# Tuning a helical minibinder against an archaeal KaiC-like domain

The target is a KaiC-like domain-containing protein from Archaea, and the sequence used here may be just one domain of it. Its binding site combines hydrophobic side chains on strands with neighbouring helices and loops that carry several lysines.

Target sequence: MPKGKLLQKVEGMKQFVALAVVDSAKYHATNTNIIKELTSNGIPGVYVTLNKPFETLKNSLSKKGVDLSNIIFIDAVTKTVGGKVTKKKECLFIGSPDNLSDISVSMDQAIMAIPTKDKFLFFDSLSTLLLYNNVNVVAKFIHFLSGKMRVWKVKGIIISLRKKKDKELIDELTEYCDVTLKL

Starting binder, 63 residues: MTEEEKKALRKRLLQLAMEDRVAMIQIIMDDDPDKPENVKKLKRLYRKLKAAEAEYKAFLAAN

The predicted pose of the binder on its target:
Amino acid sequence: MPKGKLLQKVEGMKQFVALAVVDSAKYHATNTNIIKELTSNGIPGVYVTLNKPFETLKNSLSKKGVDLSNIIFIDAVTKTVGGKVTKKKECLFIGSPDNLSDISVSMDQAIMAIPTKDKFLFFDSLSTLLLYNNVNVVAKFIHFLSGKMRVWKVKGIIISLRKKKDKELIDELTEYCDVTLKL
Amino acid sequence: MTEEEKKALRKRLLQLAMEDRVAMIQIIMDDDPDKPENVKKLKRLYRKLKAAEAEYKAFLAAN
């Protein structure tokens, strides 16, 4: 099978911390392509969504032919926007994107729930985190997350939208990451 | 079994193991884990989880 854009850019790395800087116009397609690439290679993982409710995300990915059977979702959106929350076998619901402690605990628990060595952690997105937290808090959290991704030995992907106001932060965060991808 | 059937079964067994773990996390995070009915439910889920993980690992070792 031909390598997708992500795996081509990280050739030879089994574990990594990637900062993916994504054009806003390509955001949804890029997320779909990355997840489809990982799952089609048999890699299970965790999808943290801070801006799209789980049901919307599930329907969107399924419509594009993405196999979701080996993904645990962490949804920090549905409760925040007043949506009805019912228990789902594939999703952990968190009260708010600004609850970084709950996000951290949920990621740790979800990663531990995947018994394979090869797994991904997809963090969608840094840009949404900045809506709920100041820049210094976000920078410290992403530094912490990058360290956790290395301890967990995952294929770690942190999504950030390309915005001029965030350029200095993105440049700083590049130092914490193994690779920065312009997608 | 064909290679495609083995691949599908591996994926299904992994899915089941992950779902059992998520159910336990949900009780711990969202429910009152100290209630007797939830303690009983957690013990049952733990046994189910360990069985599912064992089945998955056994399948991987054989295939």
């Amino acid at each position: 099978m031909p390598k997708g854009k992500l795996l081509q850019k990280v050739e030879g790395m089994k574990q990594f911390v990637a900062l993916a800087v994504v054009d806003s116009a390509k955001y949804h397609a890029t997320n779909t392509n990355i997840i489809k690439e990982l799952t089609s290679n048999g890699i299970p993982g965790v999808y943290v969504t801070l801006n799209k409710p789980f049901e919307t995300l599930k329907n969107s990915l399924s419509k594009k032919g993405v196999d979701l059977s080996n993904i645990i979702f962490i949804d920090a959106v549905t409760k925040t926007v007043g949506g009805k929350v019912t228990k789902k076998k594939e999703c952990l619901f968190i009260g708010s994107p600004d609850n970084l402690s709950d996000i951290s605990v949920s990621m740790d628990q979800a990663i531990m729930a995947i018994p394979t060595k090869d797994k991904f952690l997809f963090f969608d997105s840094l840009s949404t985190l900045l809506l709920y937290n100041n820049v210094n808090v976000v920078a410290k959290f992403i530094h912490f997350l990058s360290g956790k991704m290395r301890v967990w030995k995952v294929k770690g992907i942190i999504i950030s939208l390309r915005k001029k106001k965030d350029k200095e932060l993105i440049d700083e965060l590049t130092e914490y990451c193994d690779v920065t991808l312009k997608l | 079994m064909t290679e495609e059937e083995k691949k599908a079964l591996r994926k299904r067994l992994l899915q089941l193991a992950m779902e059992d773990r998520v159910a336990m996390i949900q009780i711990i995070m969202d429910d009152d884990p100290d209630k007797p009915e939830n303690v009983k439910k957690l013990k049952r889920l733990y046994r189910k989880l360990k069985a599912a993980e064992a089945e998955y690992k056994a399948f991987l070792a054989a295939n």

The binder's first helix supplies most of the interface, laying L14, M18, V22 and I25 across a target surface that includes P44, I72, L92 and I114. All structures and binding changes described here are computed predictions, not measurements. A script chooses the replacements and applies them to the best design so far, which I call the reference.

## The polar edges of the first helix

The first design combines K11N and Q26S. Binder K11 forms a salt bridge with target D67 and a backbone hydrogen bond to N70, while binder Q26 hydrogen-bonds to the target backbone at K88 and C91. Versus the reference, the pair is predicted to bind about equally well, so it is not kept. N11 retains the backbone bond without the salt bridge, and S26 rests against target K87. The lost interactions may be worth little, as is common where water competes for polar groups.

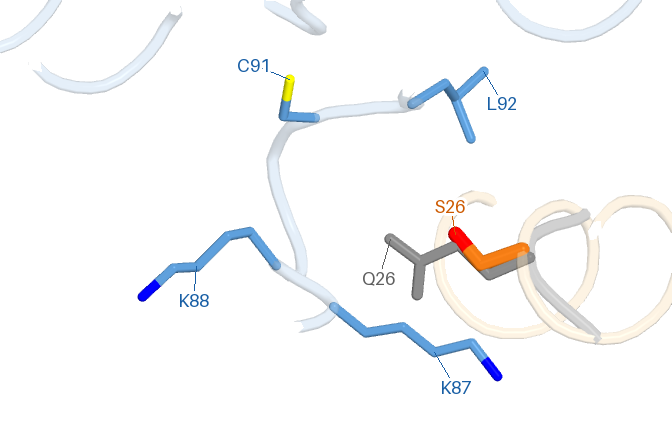
Q26S beside target K87, K88, C91 and L92, with the old side chain in gray, the new one in orange and target residues in blue. The close-ups each come from a single predicted structure, whose polar contacts are dashed; the text goes by what most predictions agree on, which may be fewer bonds.

Next, K11E reverses the charge facing target D67, and R21K changes a binder arginine that lies against target A113. In the evaluation, this pair hurts predicted binding and is dropped. No reliable bound arrangement emerges. Repulsion between E11 and target D67 is a plausible cause, but this design cannot separate the two replacements.

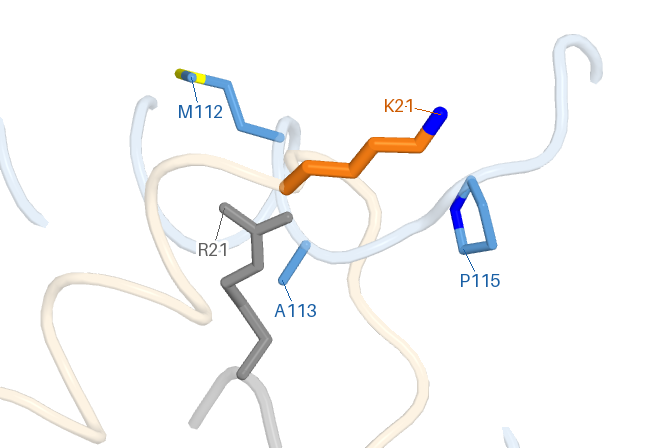
R21K, laid onto the reference pose, near target M112, A113 and P115.

Q26N shortens the binder amide that reaches the backbone of target K88 and C91. What it does to predicted binding is essentially nothing, and Q26 stays. The asparagine keeps the bond to K88, loses the one to C91 and leans on target K87. This position seems to tolerate smaller polar side chains.

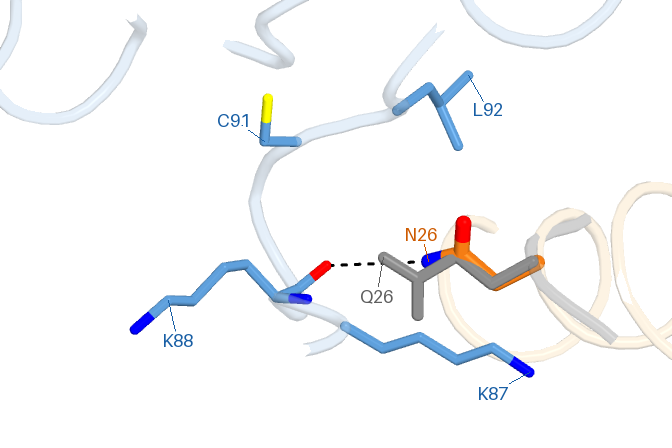
Q26N with target K87, K88, C91 and L92.

E19H replaces a binder glutamate that sits against target K89. The predicted affinity is about level with the reference, which remains in place. Histidine also contacts K89, and binder Q15 gains a hydrogen bond to the backbone of target S69. The glutamate makes no salt bridge in this reference, which may be why its charge is dispensable here.

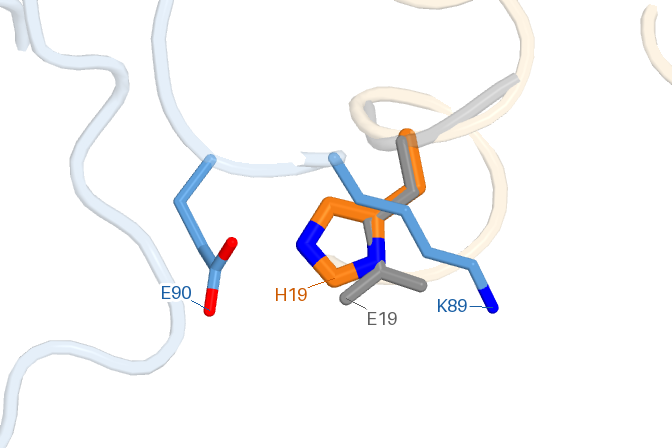
E19H next to target K89 and E90.

## The central patch and its flanks

M18Y puts an aromatic ring in the middle of the interface, where the binder's methionine nestles among target N70, I71, I72 and I114. Compared with the reference, it is predicted to bind worse and is set aside. The variant cannot be placed on the target with confidence. A rigid ring with a polar tip probably fits poorly where a flexible, nonpolar chain can bend around its neighbours.

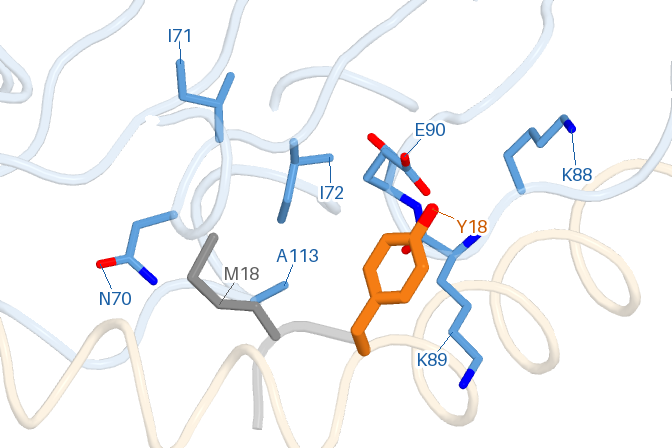
M18Y, superimposed on the reference pose, with target residues including N70, I71, I72 and A113.

Another design pairs K11Y, at the salt bridge to target D67, with I25A, at the contact with target L92 and Q109. On evaluation, the combination weakens modelled binding, and neither replacement is kept. Its bound geometry is uncertain. Alanine would leave target L92 less covered, and tyrosine may be awkward beside the D67 loop, so either could be responsible.

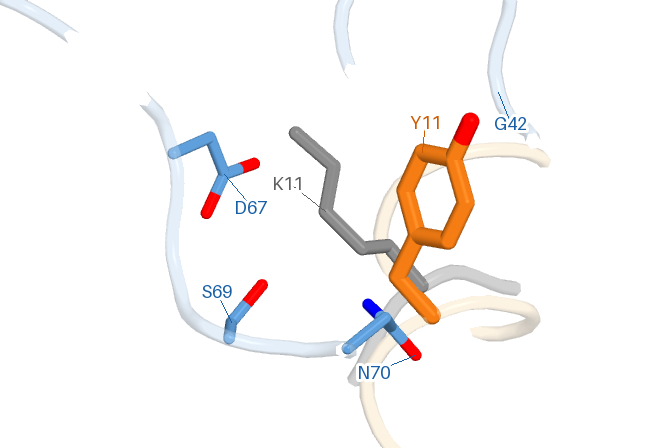
K11Y near target G42, D67, S69 and N70.

M18R exchanges the methionine lying against target N70, I71, I72 and I114 for a long, charged side chain. Its effect on predicted binding is to reduce it, so methionine stays. There is no dependable pose to inspect. Arginine is flexible, but burying its charge among isoleucines would likely be costly.

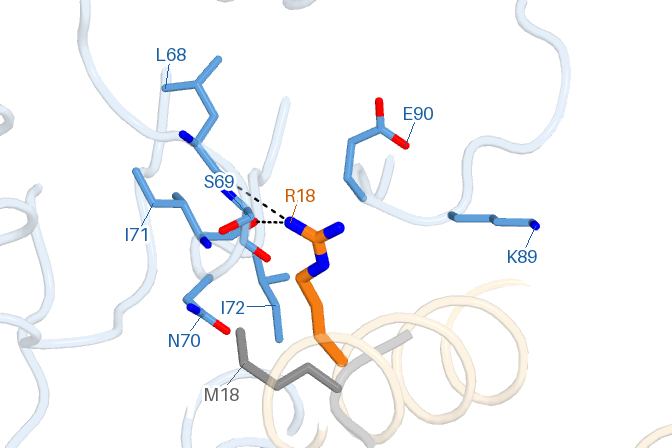
M18R with target residues including N70, I71, I72 and E90.

M18G removes that same central side chain, and the accompanying Y56F takes the hydroxyl off a tyrosine in the binder's second helix that contacts target P115 and T116. The result is a predicted loss of affinity, and the pair is discarded. Again the placement is unresolved. Glycine would leave a gap and tends to destabilize helices, although Y56F may also contribute. Together, the designs at position 18 suggest a need for nonpolar bulk that can adapt its shape.

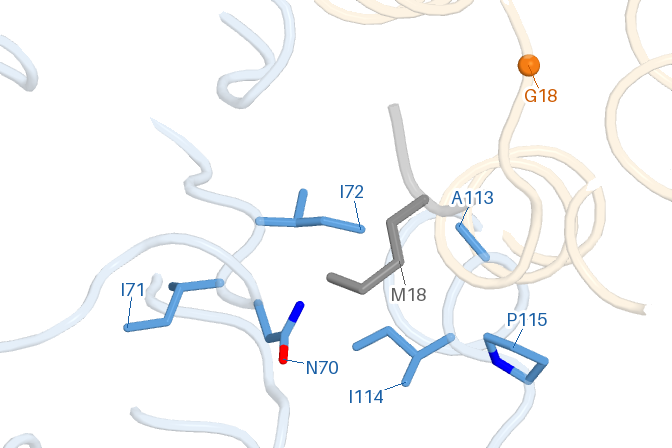
M18G, laid onto the reference pose, among target N70, I71, I72, A113, I114 and P115.

## The rim around target N70, A113 and K89

K11T comes together with K35S. Binder K11 engages target D67 and N70, whereas K35 sits in a binder loop with no lasting target contact. Versus the reference, this design is predicted to bind better, and both replacements carry forward.

T11 keeps the backbone bond to N70 and gives up the salt bridge. S35 has no consistent partner on the target either, and binder Y56 loses its contact with target P115. These contacts do not explain the gain. Removing two positive charges might suit a lysine-rich site, but neither replacement can be credited alone.

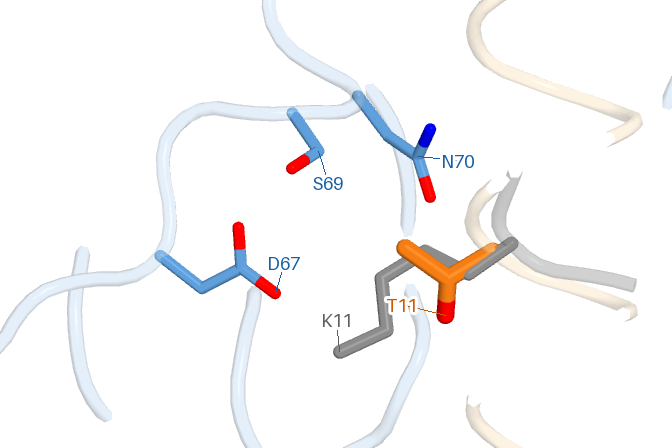
K11T beside target D67, S69 and N70.

R21K is now tried alone, at the binder position resting on target A113. The evaluation shows it helping predicted binding, and it joins the reference. Lysine keeps the A113 contact, and binder Y56 again meets target P115. The slimmer side chain may let the helices settle more comfortably. This also points to K11E as the likelier problem in the earlier pair, though the background differs.

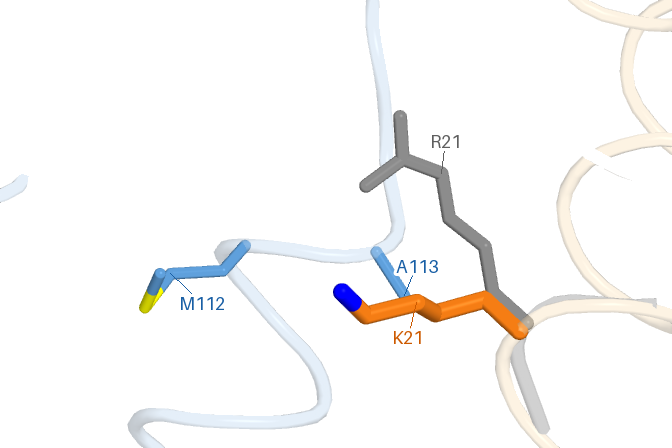
R21K against target M112 and A113.

E19H returns on this updated reference, again replacing the glutamate beside target K89. What it does here is sharply reduce predicted binding, so it is not adopted. The complex has no trustworthy pose, leaving no contacts to explain the drop. The same replacement is neutral in the starting binder, so its effect appears to depend on the surrounding sequence.

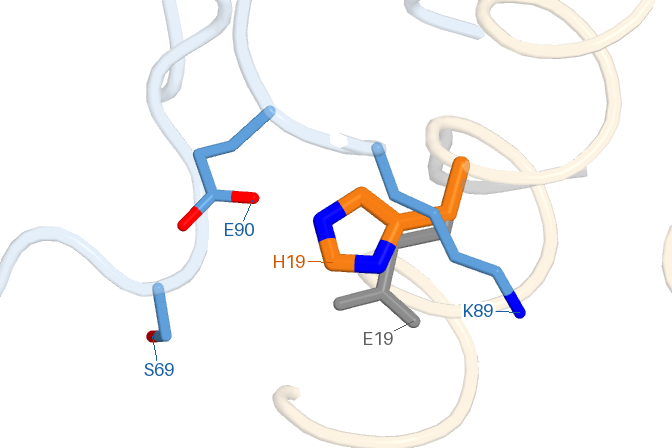
E19H near target S69, K89 and E90.

## The stretch between target P115 and S69

L14I moves the branch point of a binder side chain tucked among target P44, N70, P115 and T116. The variant shows a predicted affinity gain and becomes the reference. Isoleucine touches the same residues, so the likely explanation is a subtly better fit against the prolines, with hydrophobic character preserved.

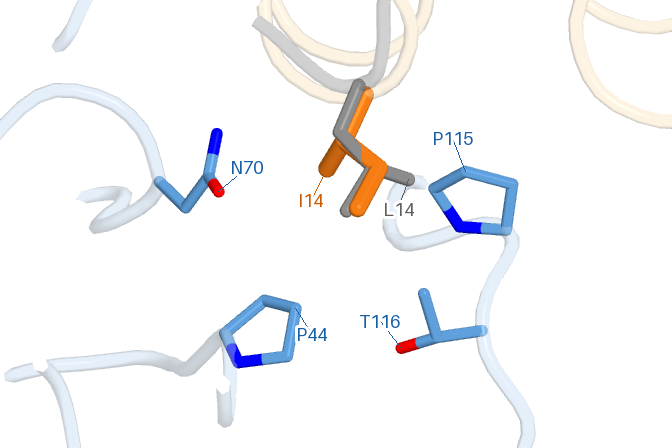
L14I among target P44, N70, P115 and T116.

Q15E turns the binder amide lying against target S69 into an acid of nearly the same shape. Against the reference, it is predicted to bind far worse, and Q15 is retained. E15 still touches S69, and binder E19 even gains a salt bridge with target K89, so the contacts alone do not account for the loss. Possibly a negative charge is unwelcome near the loop bearing target D67. Glutamate also cannot donate a side-chain hydrogen bond to that loop's backbone.

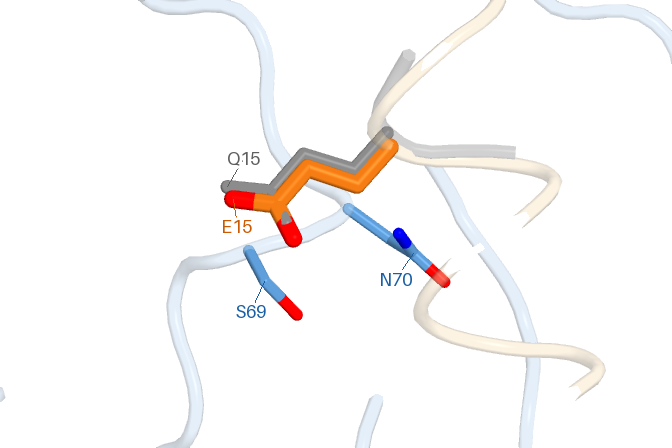
Q15E beside target S69 and N70.

A17Q and E19H are then made together. Binder A17 only grazes target A113 and P115, while E19 lies against target K89. When evaluated, the pair improves computed binding, and both are carried forward.

Q17 now rests on P115, H19 maintains the K89 contact, and binder V22 also reaches K89. The longer side chain at position 17 plausibly fills space at the edge of the interface. However, A17Q is never tested alone, so the gain belongs to the pair.

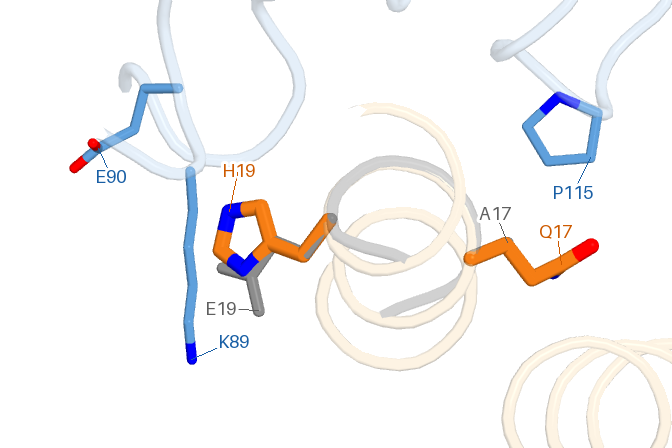
E19H and A17Q with target K89, E90 and P115.

Q15R is combined with M29D. Binder Q15 now both touches target S69 and hydrogen-bonds to its backbone, while M29, farther along the helix, just brushes target S106. The net effect on predicted binding is essentially nothing, and the reference stands.

R15 keeps the S69 contact without the hydrogen bond, and D29 makes only a glancing contact with target Q109. The salt bridge to target K87 passes from binder D31 to D30, and binder K48 comes close to the like-charged target K89. Small gains and losses may be cancelling.

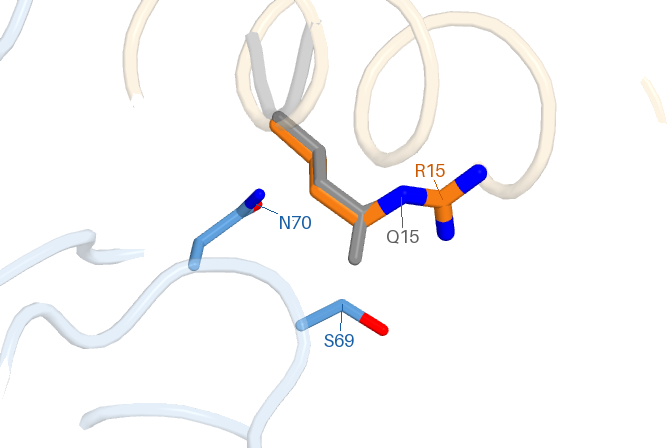
Q15R next to target S69 and N70.

T11N replaces the binder threonine whose backbone hydrogen-bonds to target N70. Predicted affinity falls, so T11 stays. N11 hardly reaches N70, and the bond is gone. Asparagine does keep that bond in the first design, so it is not inherently incompatible with the site. Threonine may simply position this part of the helix better in the present sequence.

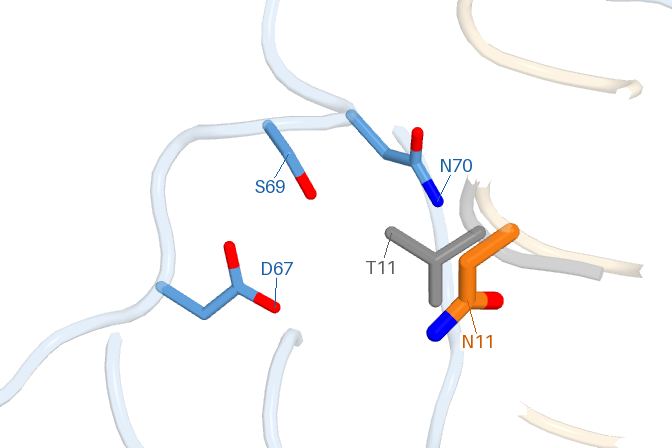
T11N near target D67, S69 and N70.

## The whole interface

The best design overall carries K11T, L14I, A17Q, E19H, R21K and K35S. It is predicted to bind far better than the starting binder, and its interface is modelled with confidence.

Final binder: MTEEEKKALRTRLIQLQMHDKVAMIQIIMDDDPDSPENVKKLKRLYRKLKAAEAEYKAFLAAN

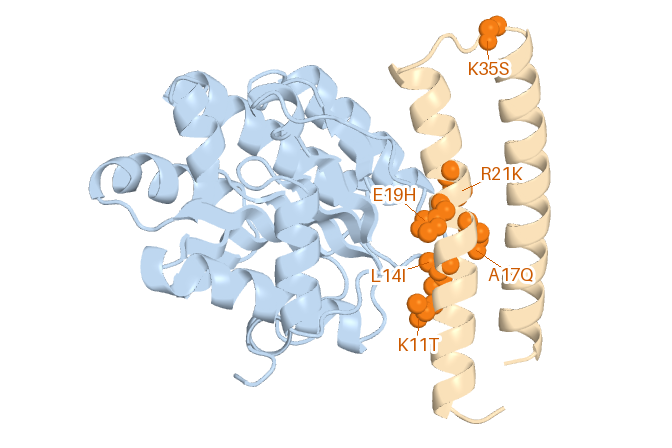
The final complex, with the target in pale blue, the binder in pale orange and the side chains that differ from the start as orange spheres.

The predictions favor a hydrophobic stripe along the binder's first helix. Isoleucine at 14 fits by target P44 and P115, and methionine at 18 lies against target I71, I72 and I114. Binder V22 and I25 extend the stripe over target I72 and L92, and Y56 adds a contact with P115 from the second helix, though none of these three is tested in isolation.

Around that stripe, the favored binder residues are threonine at 11, a neutral hydrogen-bond donor such as glutamine at 15, and lysine at 21. Glutamine at 17 and histidine at 19 are favored as a pair. Position 26 appears to accept several polar side chains, and a nearby binder aspartate pairs with target K87. A salt bridge to target D67 seems unnecessary.

The predictions argue against tyrosine or arginine at 18, glutamate at 15, and trading T11 for asparagine. Less directly, they also discourage an acid or aromatic ring at 11 and cutting back the side chains at 18 or 25. Replacements at the rim are worth rechecking whenever their neighbours change, since E19H is predicted to be neutral, strongly harmful or part of an improvement depending on the rest of the binder.